The target is a ComF family protein from Leuconostoc.

Target sequence: MNNRPSLHHRALYQYNDAMRLFMQQYKFNCDYKLRKIFNRELINLVHTSDMDLVVAVPVSQHTMMTRGFNQVASLLEGIELTEALQVKVTKKIQQSHSNSRARMKREQPFSIIDEKIIEGQSILLVDDVYTTGSTLHHAADLLLAHGADSVKSISLAR

Starting minibinder sequence: NSPKLEKNEKGNALIVVVKDGKVWELEYDLDTGELISASEDMPEELVEDFSEFVRRNVDVIKEVLQ

Computed backbone of the complex, before any changes:
């Protein structure tokens, strides 16, 4: 039986202590110098990927309200981004009494905005950090299920 | 706010790191990206991690510090 292909992912850096500190400074203080440095490297990686569409992993409405921006999208200034994914809205009253972390990891957190935009396209997903890869795998699975030709991903650190 | 990336009066890159109640400084040559000095009590692994970042990005760092 066929094994499902793993997601092809590239990261610019190891997620070492210096990178953790730099990314914290970028996210918390909106440091423009760090933004420019990370942006330059990401633009180069995006261009060498040769993919049709570039999709930043979306943030939830809650994160947008509290942080005020998508930190991944801000790192991609100067690149045309495609809004293909959104975070599902979860209503409090419809959640079960016992949400386990294992159950939440298995559930798809995203929905597709418009299938016609992604059909037949190669898609580059971008995130800031790759840890377990769960978020990126969920996004890639959804895009492929809805007609994307291929999906790869990149991040600043892993 | 740290780590803070600056240019010092010698024209070198200075990274100021505030962590665990300590203030550390690293100084780099902006033409080569090589480490000039680091605070003596800074862990060697952390110095190497910062140095890799600088070597990799020296041209952009020079640009943003103009």
């Amino acid at each position: 039986m066929n094994n499902r292909p793993s997601l092809h992912h590239r990261a610019l850096y190891q997620y070492n202590d210096a990178m953790r500190l730099f990314m914290q400074q970028y996210k918390f203080n909106c440091d423009y110098k760090l933004r420019k440095i990370f942006n330059r490297e990401l633009i180069n990686l995006v261009h060498t990927s040769d993919m049709d569409l570039v999709v930043a992993v979306p943030v939830s409405q809650h994160t947008m309200m509290t942080r005020g921006f998508n930190q991944v999208a801000s790192l991609l200034e100067g690149i045309e981004l495609t809004e293909a994914l959104q975070v599902k809205v979860t209503k409090k009253i419809q959640q079960s009494h016992s949400n386990s972390r294992a159950r939440m990891k298995r559930e798809q957190p995203f929905s597709i905005i418009d299938e016609k935009i992604i059909e037949g396209q190669s898609i580059l997903l971008v995130d800031d950090v790759y840890t377990t890869g769960s978020t990126l795998h969920h996004a890639a699975d959804l895009l492929l299920a809805h007609g994307a030709d291929s999906v790869k991903s990149i991040s600043l650190a892993r | 706010n740290s780590p803070k990336l600056e240019k010092n009066e010698k024209g070198n890159a200075l990274i100021v790191v505030v962590k665990d109640g300590k203030v550390w400084e690293l100084e780099y040559d902006l033409d080569t990206g090589e480490l000039i000095s680091a605070s003596e009590d800074m862990p060697e692994e952390l110095v190497e991690d910062f140095s890799e970042f600088v070597r990799r990005n020296v041209d952009v760092i020079k640009e943003v510090l103009q």

All structures and binding outcomes here are computed predictions, and none has been checked by experiment.

## Round 1: I61V

What happens when I61V shortens a side chain late in the binder's helix?

Prediction: The substitution is expected to reduce affinity sharply. Ile61 only grazes target Ile37, yet with Val61 the binder cannot be placed reliably. So faint a contact does not explain the loss, and the starting design remains the reference.

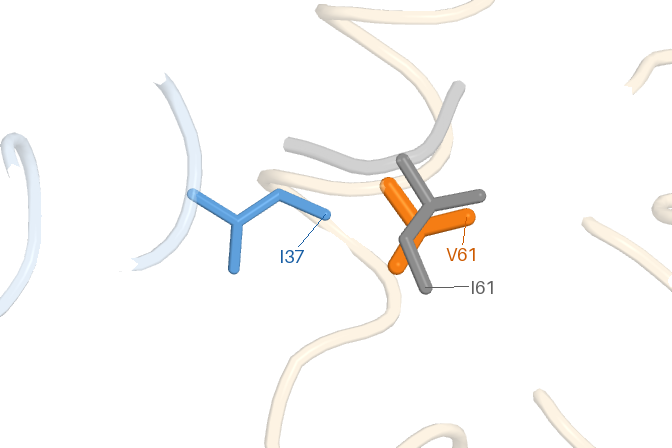
I61V beside target Ile37, with the old side chain gray, the new one orange and target residues blue. Here and below, any dashes link polar atoms that lie close in one sampled model; the discussion ignores those that don't recur across predictions.

## Round 2: V16T

How does V16T, in the binder's second strand, affect binding?

Prediction: The variant is a better predicted binder and becomes the reference. Threonine keeps valine's branched shape but replaces a methyl with a hydroxyl. Neither residue touches the target consistently, so the contacts leave the gain unexplained.

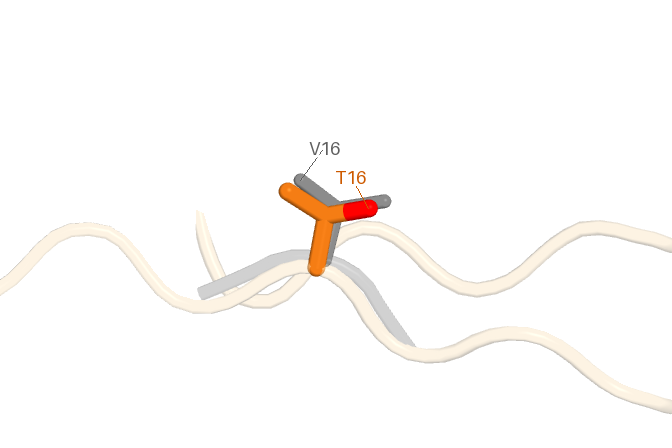
V16T, with no target residue near enough to draw.

## Round 3: P3L and V60G

What follows from pairing P3L in the first strand with V60G in the helix?

Prediction: This is a far poorer predicted binder, with no dependable pose. In the reference, Pro3 rests against target Leu21, Phe22 and Gln25, and Val60 against target Ile37 and Arg40. Glycine removes a packing side chain and tends to loosen helices, but either substitution could be responsible.

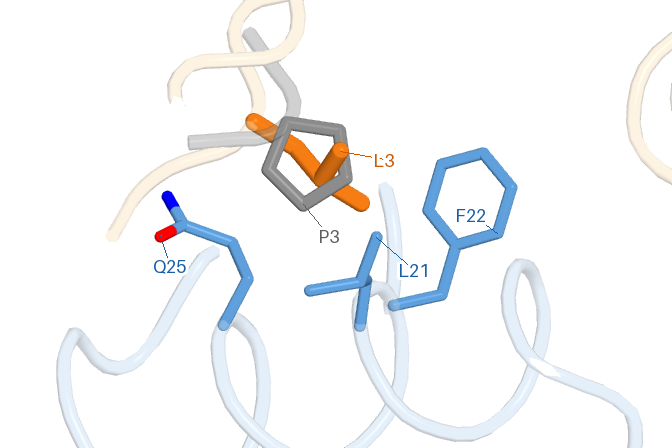
P3L laid onto the reference pose, with target Leu21, Phe22 and Gln25.

## Round 4: P3L

What does P3L do by itself?

Prediction: It is expected to reduce affinity greatly. The binder adopts a different pose, in which Leu3 meets target Tyr13, Met19 and Phe22 and makes a backbone hydrogen bond to target Asn16. Proline's rigid ring may help position the strand in this sequence.

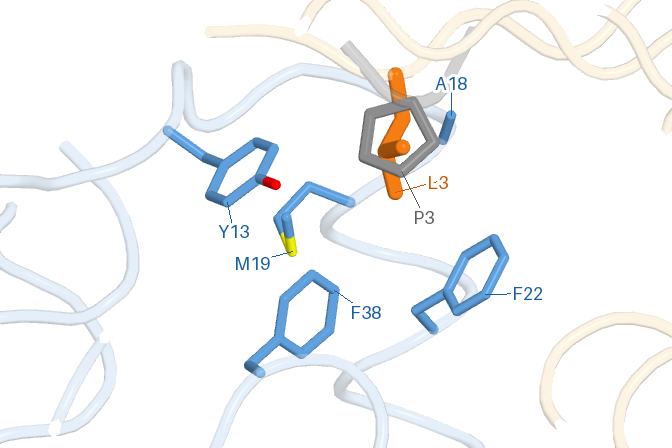
P3L with the old binder laid onto the new pose, showing target Tyr13, Ala18, Met19, Phe22 and Phe38.

## Round 5: E52T

Does removing a negative charge from the helix with E52T matter?

Prediction: Expected affinity is essentially unchanged, and the substitution is not kept. Glu52 only brushes target Asn16, and Thr52 has no lasting target contact, suggesting that this position contributes little to the interface.

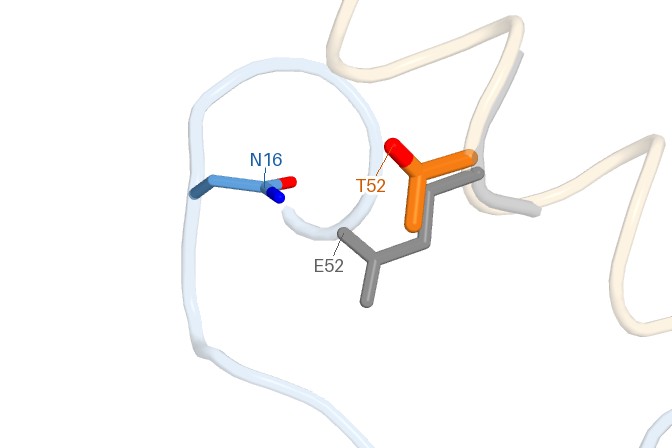
E52T near target Asn16.

## Round 6: V60Y

How does the design fare when V60Y puts an aromatic ring on the helix?

Prediction: It becomes a much poorer predicted binder. Val60 fits against target Ile37 and Arg40, whereas Tyr60 yields no trustworthy arrangement of the complex. The ring may be too large for a space that suits a compact hydrophobic group.

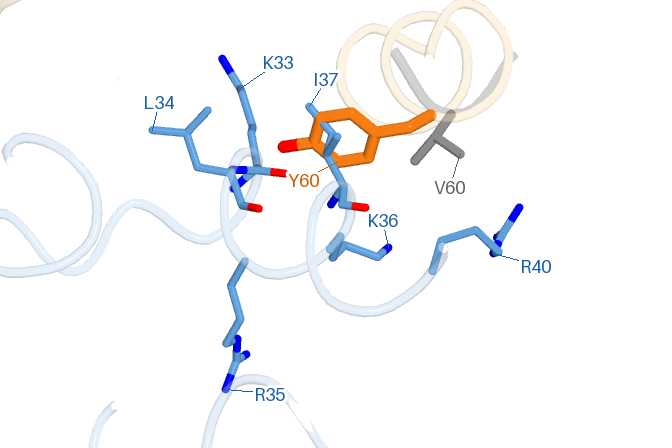
V60Y laid onto the reference pose, with target residues including Lys36, Ile37 and Arg40.

## Round 7: V17K

What is the effect of V17K in the second strand?

Prediction: A large reduction in affinity is expected. Val17 scarcely reaches target Leu21, while Lys17 lies against it, and packing on target Gln25 passes from binder Pro3 to Ser2. Bringing a charge beside a hydrophobic leucine plausibly costs more than the added contact returns.

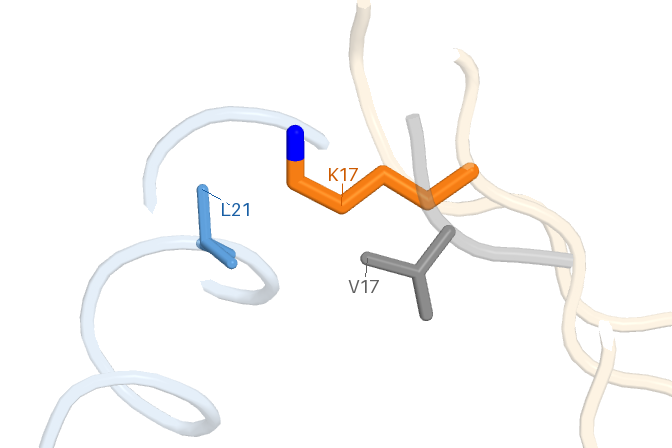
V17K beside target Leu21.

## Round 8: S2W

What comes of S2W, which enlarges a side chain in the first strand?

Prediction: The variant is a poorer predicted binder. Ser2 and Trp2 both form a backbone hydrogen bond to target Gln25. The indole adds bulk without finding a partner, though the contacts show no clear cause for the decline.

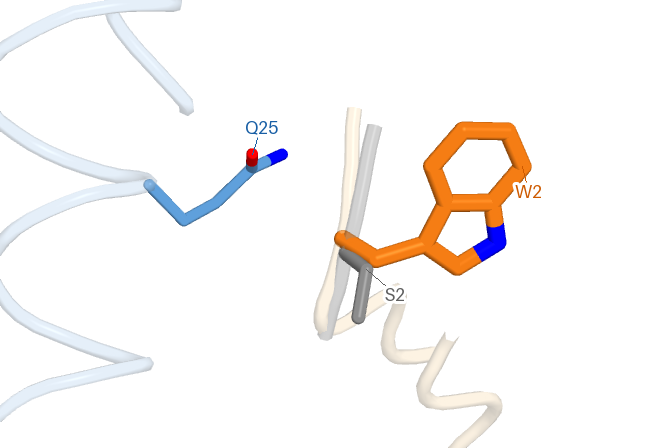
S2W beside target Gln25.

## Round 9: P3H

How does the first strand respond to P3H?

Prediction: The substitution is expected to reduce affinity severely. Pro3's contacts with target Leu21, Phe22 and Gln25 give way to an uncertain placement of the whole binder. Histidine frees the backbone, and its polar ring may be ill suited to this largely hydrophobic patch.

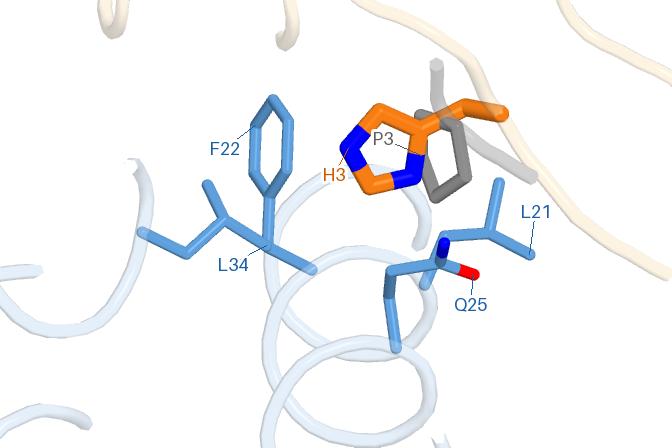
P3H with target Leu21, Phe22, Gln25 and Leu34.

## Round 10: S2T

What changes when S2T adds a methyl group in the first strand?

Prediction: Modelled affinity stays about level, so the reference keeps serine. The backbone hydrogen bond to target Gln25 persists, and binder Leu46 picks up contact with target Ala18. That bond survives with serine, threonine and tryptophan, as befits a main-chain interaction.

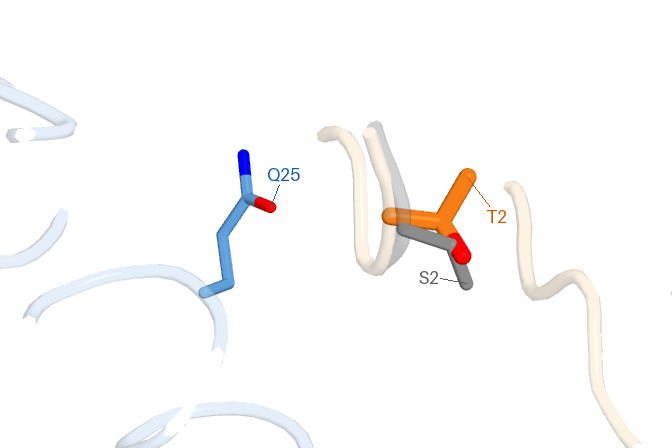
S2T beside target Gln25.

## Round 11: D49S and N57W

What happens when the helix takes both D49S and N57W?

Prediction: The result is a far poorer predicted binder that lacks a reliable pose. In the reference, Asp49 touches target Asn16 and Ala18, while Asn57 hydrogen-bonds to target Tyr13 and leans on Ile37. Tryptophan is unlikely to reproduce that small amide's geometry, but its effect cannot be separated from serine's.

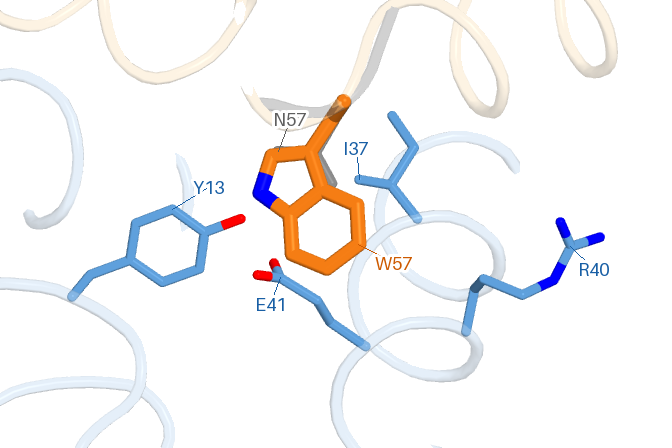
N57W laid onto the reference pose, with target Tyr13, Ile37, Arg40 and Glu41.

## Round 12: N57H

How does N57H, an exchange of polar residues on the helix, compare with the reference?

Prediction: It is expected to reduce affinity markedly, and no convincing pose emerges. Histidine can form hydrogen bonds, so polarity alone seems insufficient. The site formed by target Tyr13 and Ile37 probably depends on asparagine's particular size and shape.

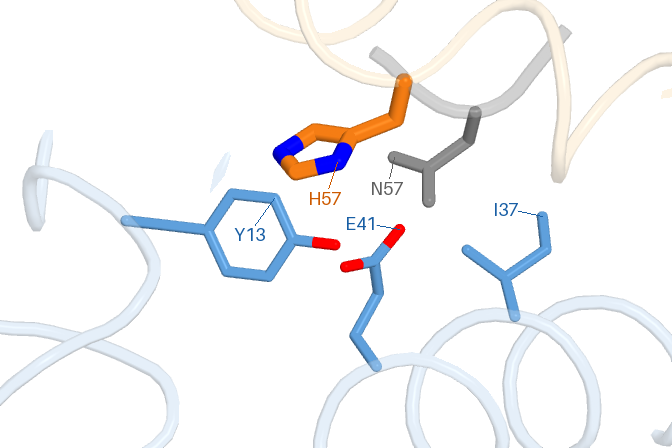
N57H with target Tyr13, Ile37 and Glu41.

## Round 13: P3L and D49Q

What results from combining P3L in the first strand with D49Q in the helix?

Prediction: The pair is expected to enhance affinity, and both join V16T in the reference. Leu3 keeps proline's contacts with target Leu21, Phe22 and Gln25 and adds a backbone hydrogen bond to Gln25. Gln49 touches target Asn16, as Asp49 did, and now hydrogen-bonds to the backbone of target Asp17 and Ala18. Binder Asn1 also gains contact with target Leu21, and binder Leu46 with target Ala18.

This variant differs from that of round 4 only by D49Q, so the longer, neutral glutamine may secure a pose in which leucine fits. Its effect without Leu3 is untested.

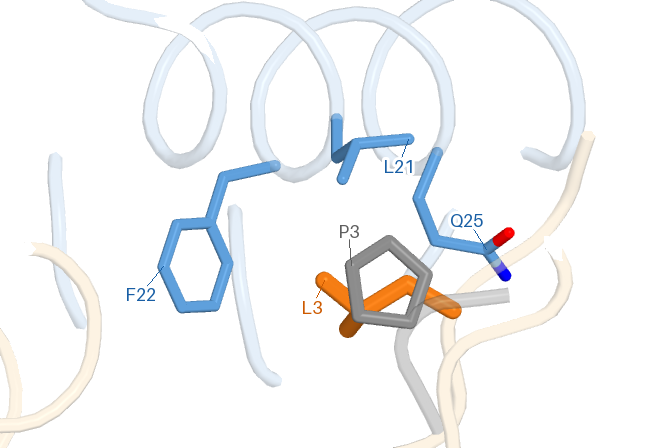
P3L with target Leu21, Phe22 and Gln25.

## Round 14: F53L

What does F53L do in the middle of the helix?

Prediction: It gives a better predicted binder, which becomes the reference. Phe53 touches target Tyr13, Met19, Phe22, Ile37 and Phe38, while Leu53 retains only Tyr13 and Phe38. Binder Glu63 loses its salt bridge to target Arg40, and binder Leu65 leaves target Lys33.

In exchange, binder Arg56 gains a hydrogen bond to target Tyr13 and a backbone hydrogen bond to target Arg40, and binder Asn57 bonds to target Glu41. The smaller hydrophobic residue may let the helix settle where these polar groups meet more favorably.

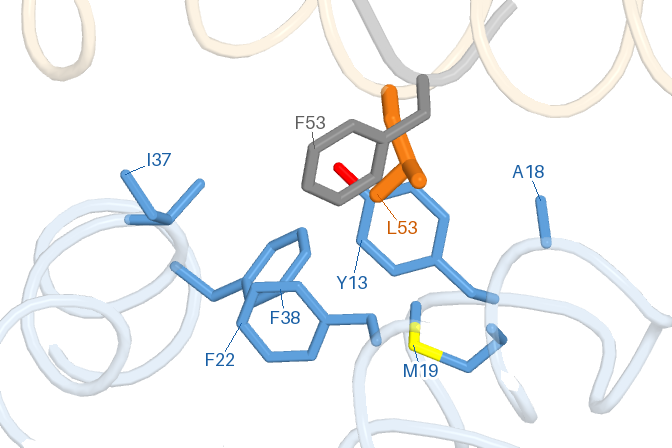
F53L among target Tyr13, Ala18, Met19, Phe22, Ile37 and Phe38.

## Round 15: N57S and V64F

How do N57S and V64F, both on the helix, act together?

Prediction: They are expected to reduce affinity greatly, leaving the binder's placement uncertain. Serine may be too short for Asn57's hydrogen bonds to target Tyr13 and Glu41. Phenylalanine may crowd target Lys36 and Ile37, where Val64 sits. Neither substitution is tested alone.

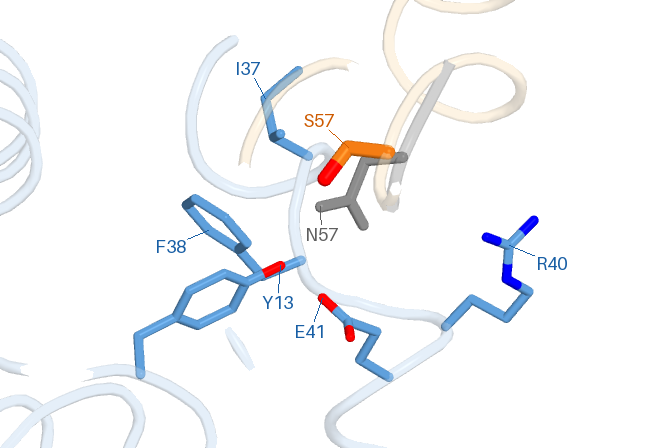
N57S laid onto the reference pose, with target Tyr13, Ile37, Phe38, Arg40 and Glu41.

## Round 16: L3F and R56K

What is the outcome of L3F in the first strand with R56K in the helix?

Prediction: The variant is a much poorer predicted binder. Phe3 spreads over target Leu21, Phe22, Gln25 and Leu34 but lacks Leu3's backbone hydrogen bond. Lys56 merely rests on target Tyr13, giving up Arg56's hydrogen bonds to target Leu12, Tyr13 and Arg40 and its salt bridge with Glu41. Binder Asn57 gains contact with target Phe38. The lost polar bonds probably outweigh the extra packing, though each substitution's share is unknown.

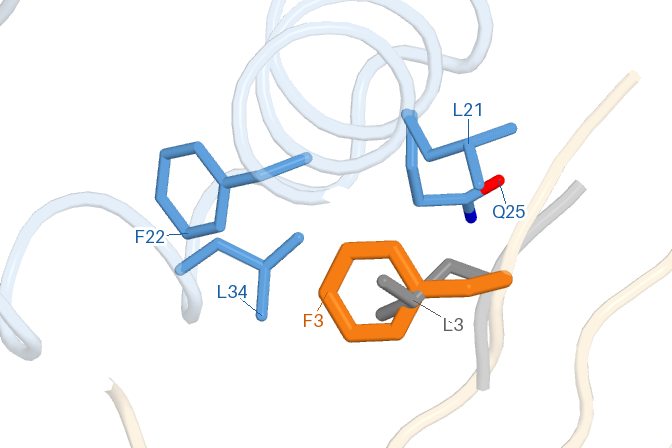
L3F with target Leu21, Phe22, Gln25 and Leu34.

## Round 17: Q49Y

What happens when Q49Y replaces an amide on the helix with a phenol?

Prediction: A steep reduction in affinity is expected, so glutamine stays. Tyr49 makes no stable target contact, forfeiting the packing on target Asn16 and the bonds to the backbone of Asp17 and Ala18. Binder Leu46 also leaves those last two residues, and binder Leu3 leaves target Leu21. New contacts from binder Leu53 to target Ile37 and Glu41, and from binder Leu65 to target Lys33, apparently fail to compensate.

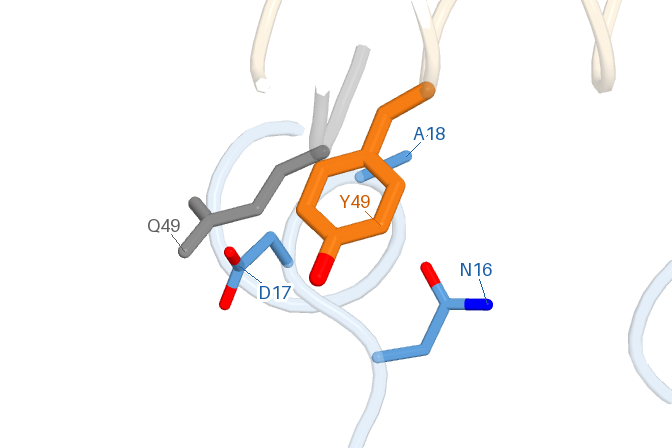
Q49Y with target Asn16, Asp17 and Ala18.

## The resulting design

The best design comes from round 14. It carries P3L, V16T, D49Q and F53L, has a confidently modelled interface, and is a far better predicted binder than the start.

Final sequence: NSLKLEKNEKGNALITVVKDGKVWELEYDLDTGELISASEDMPEELVEQFSELVRRNVDVIKEVLQ

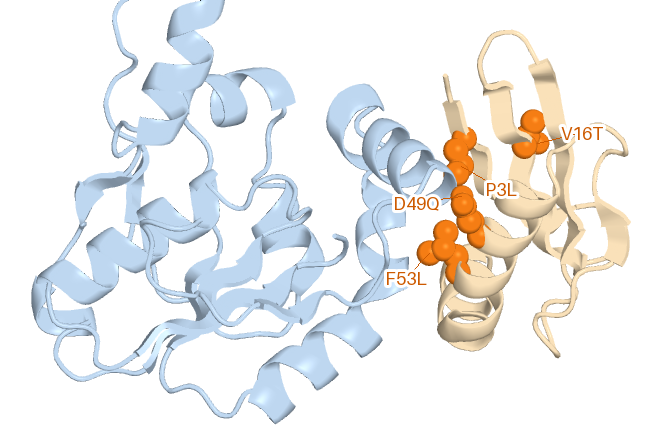
The final complex, with the target pale blue, the binder pale orange and side chains that differ from the start as orange spheres.

Against this target, the predictions favor a helix that combines moderately sized hydrophobic residues with well-placed polar ones. Binder Leu46 and Phe50 cover the area around target Ala18, binder Leu53 meets target Tyr13 and Phe38, and binder Val60, Ile61 and Val64 gather on target Ile37. The favored polar residues are Gln49, bonding to the backbone of target Asp17 and Ala18, and Arg56 and Asn57, engaging target Tyr13 and Glu41. In the binder's strands, the predictions favor Thr16, and they accept Leu3 against target Leu21 and Gln25 when Gln49 accompanies it.

They disfavor tyrosine at binder positions 49 and 60, histidine at 3 and 57, tryptophan at 2, lysine at 17, and shortening Ile61 to valine.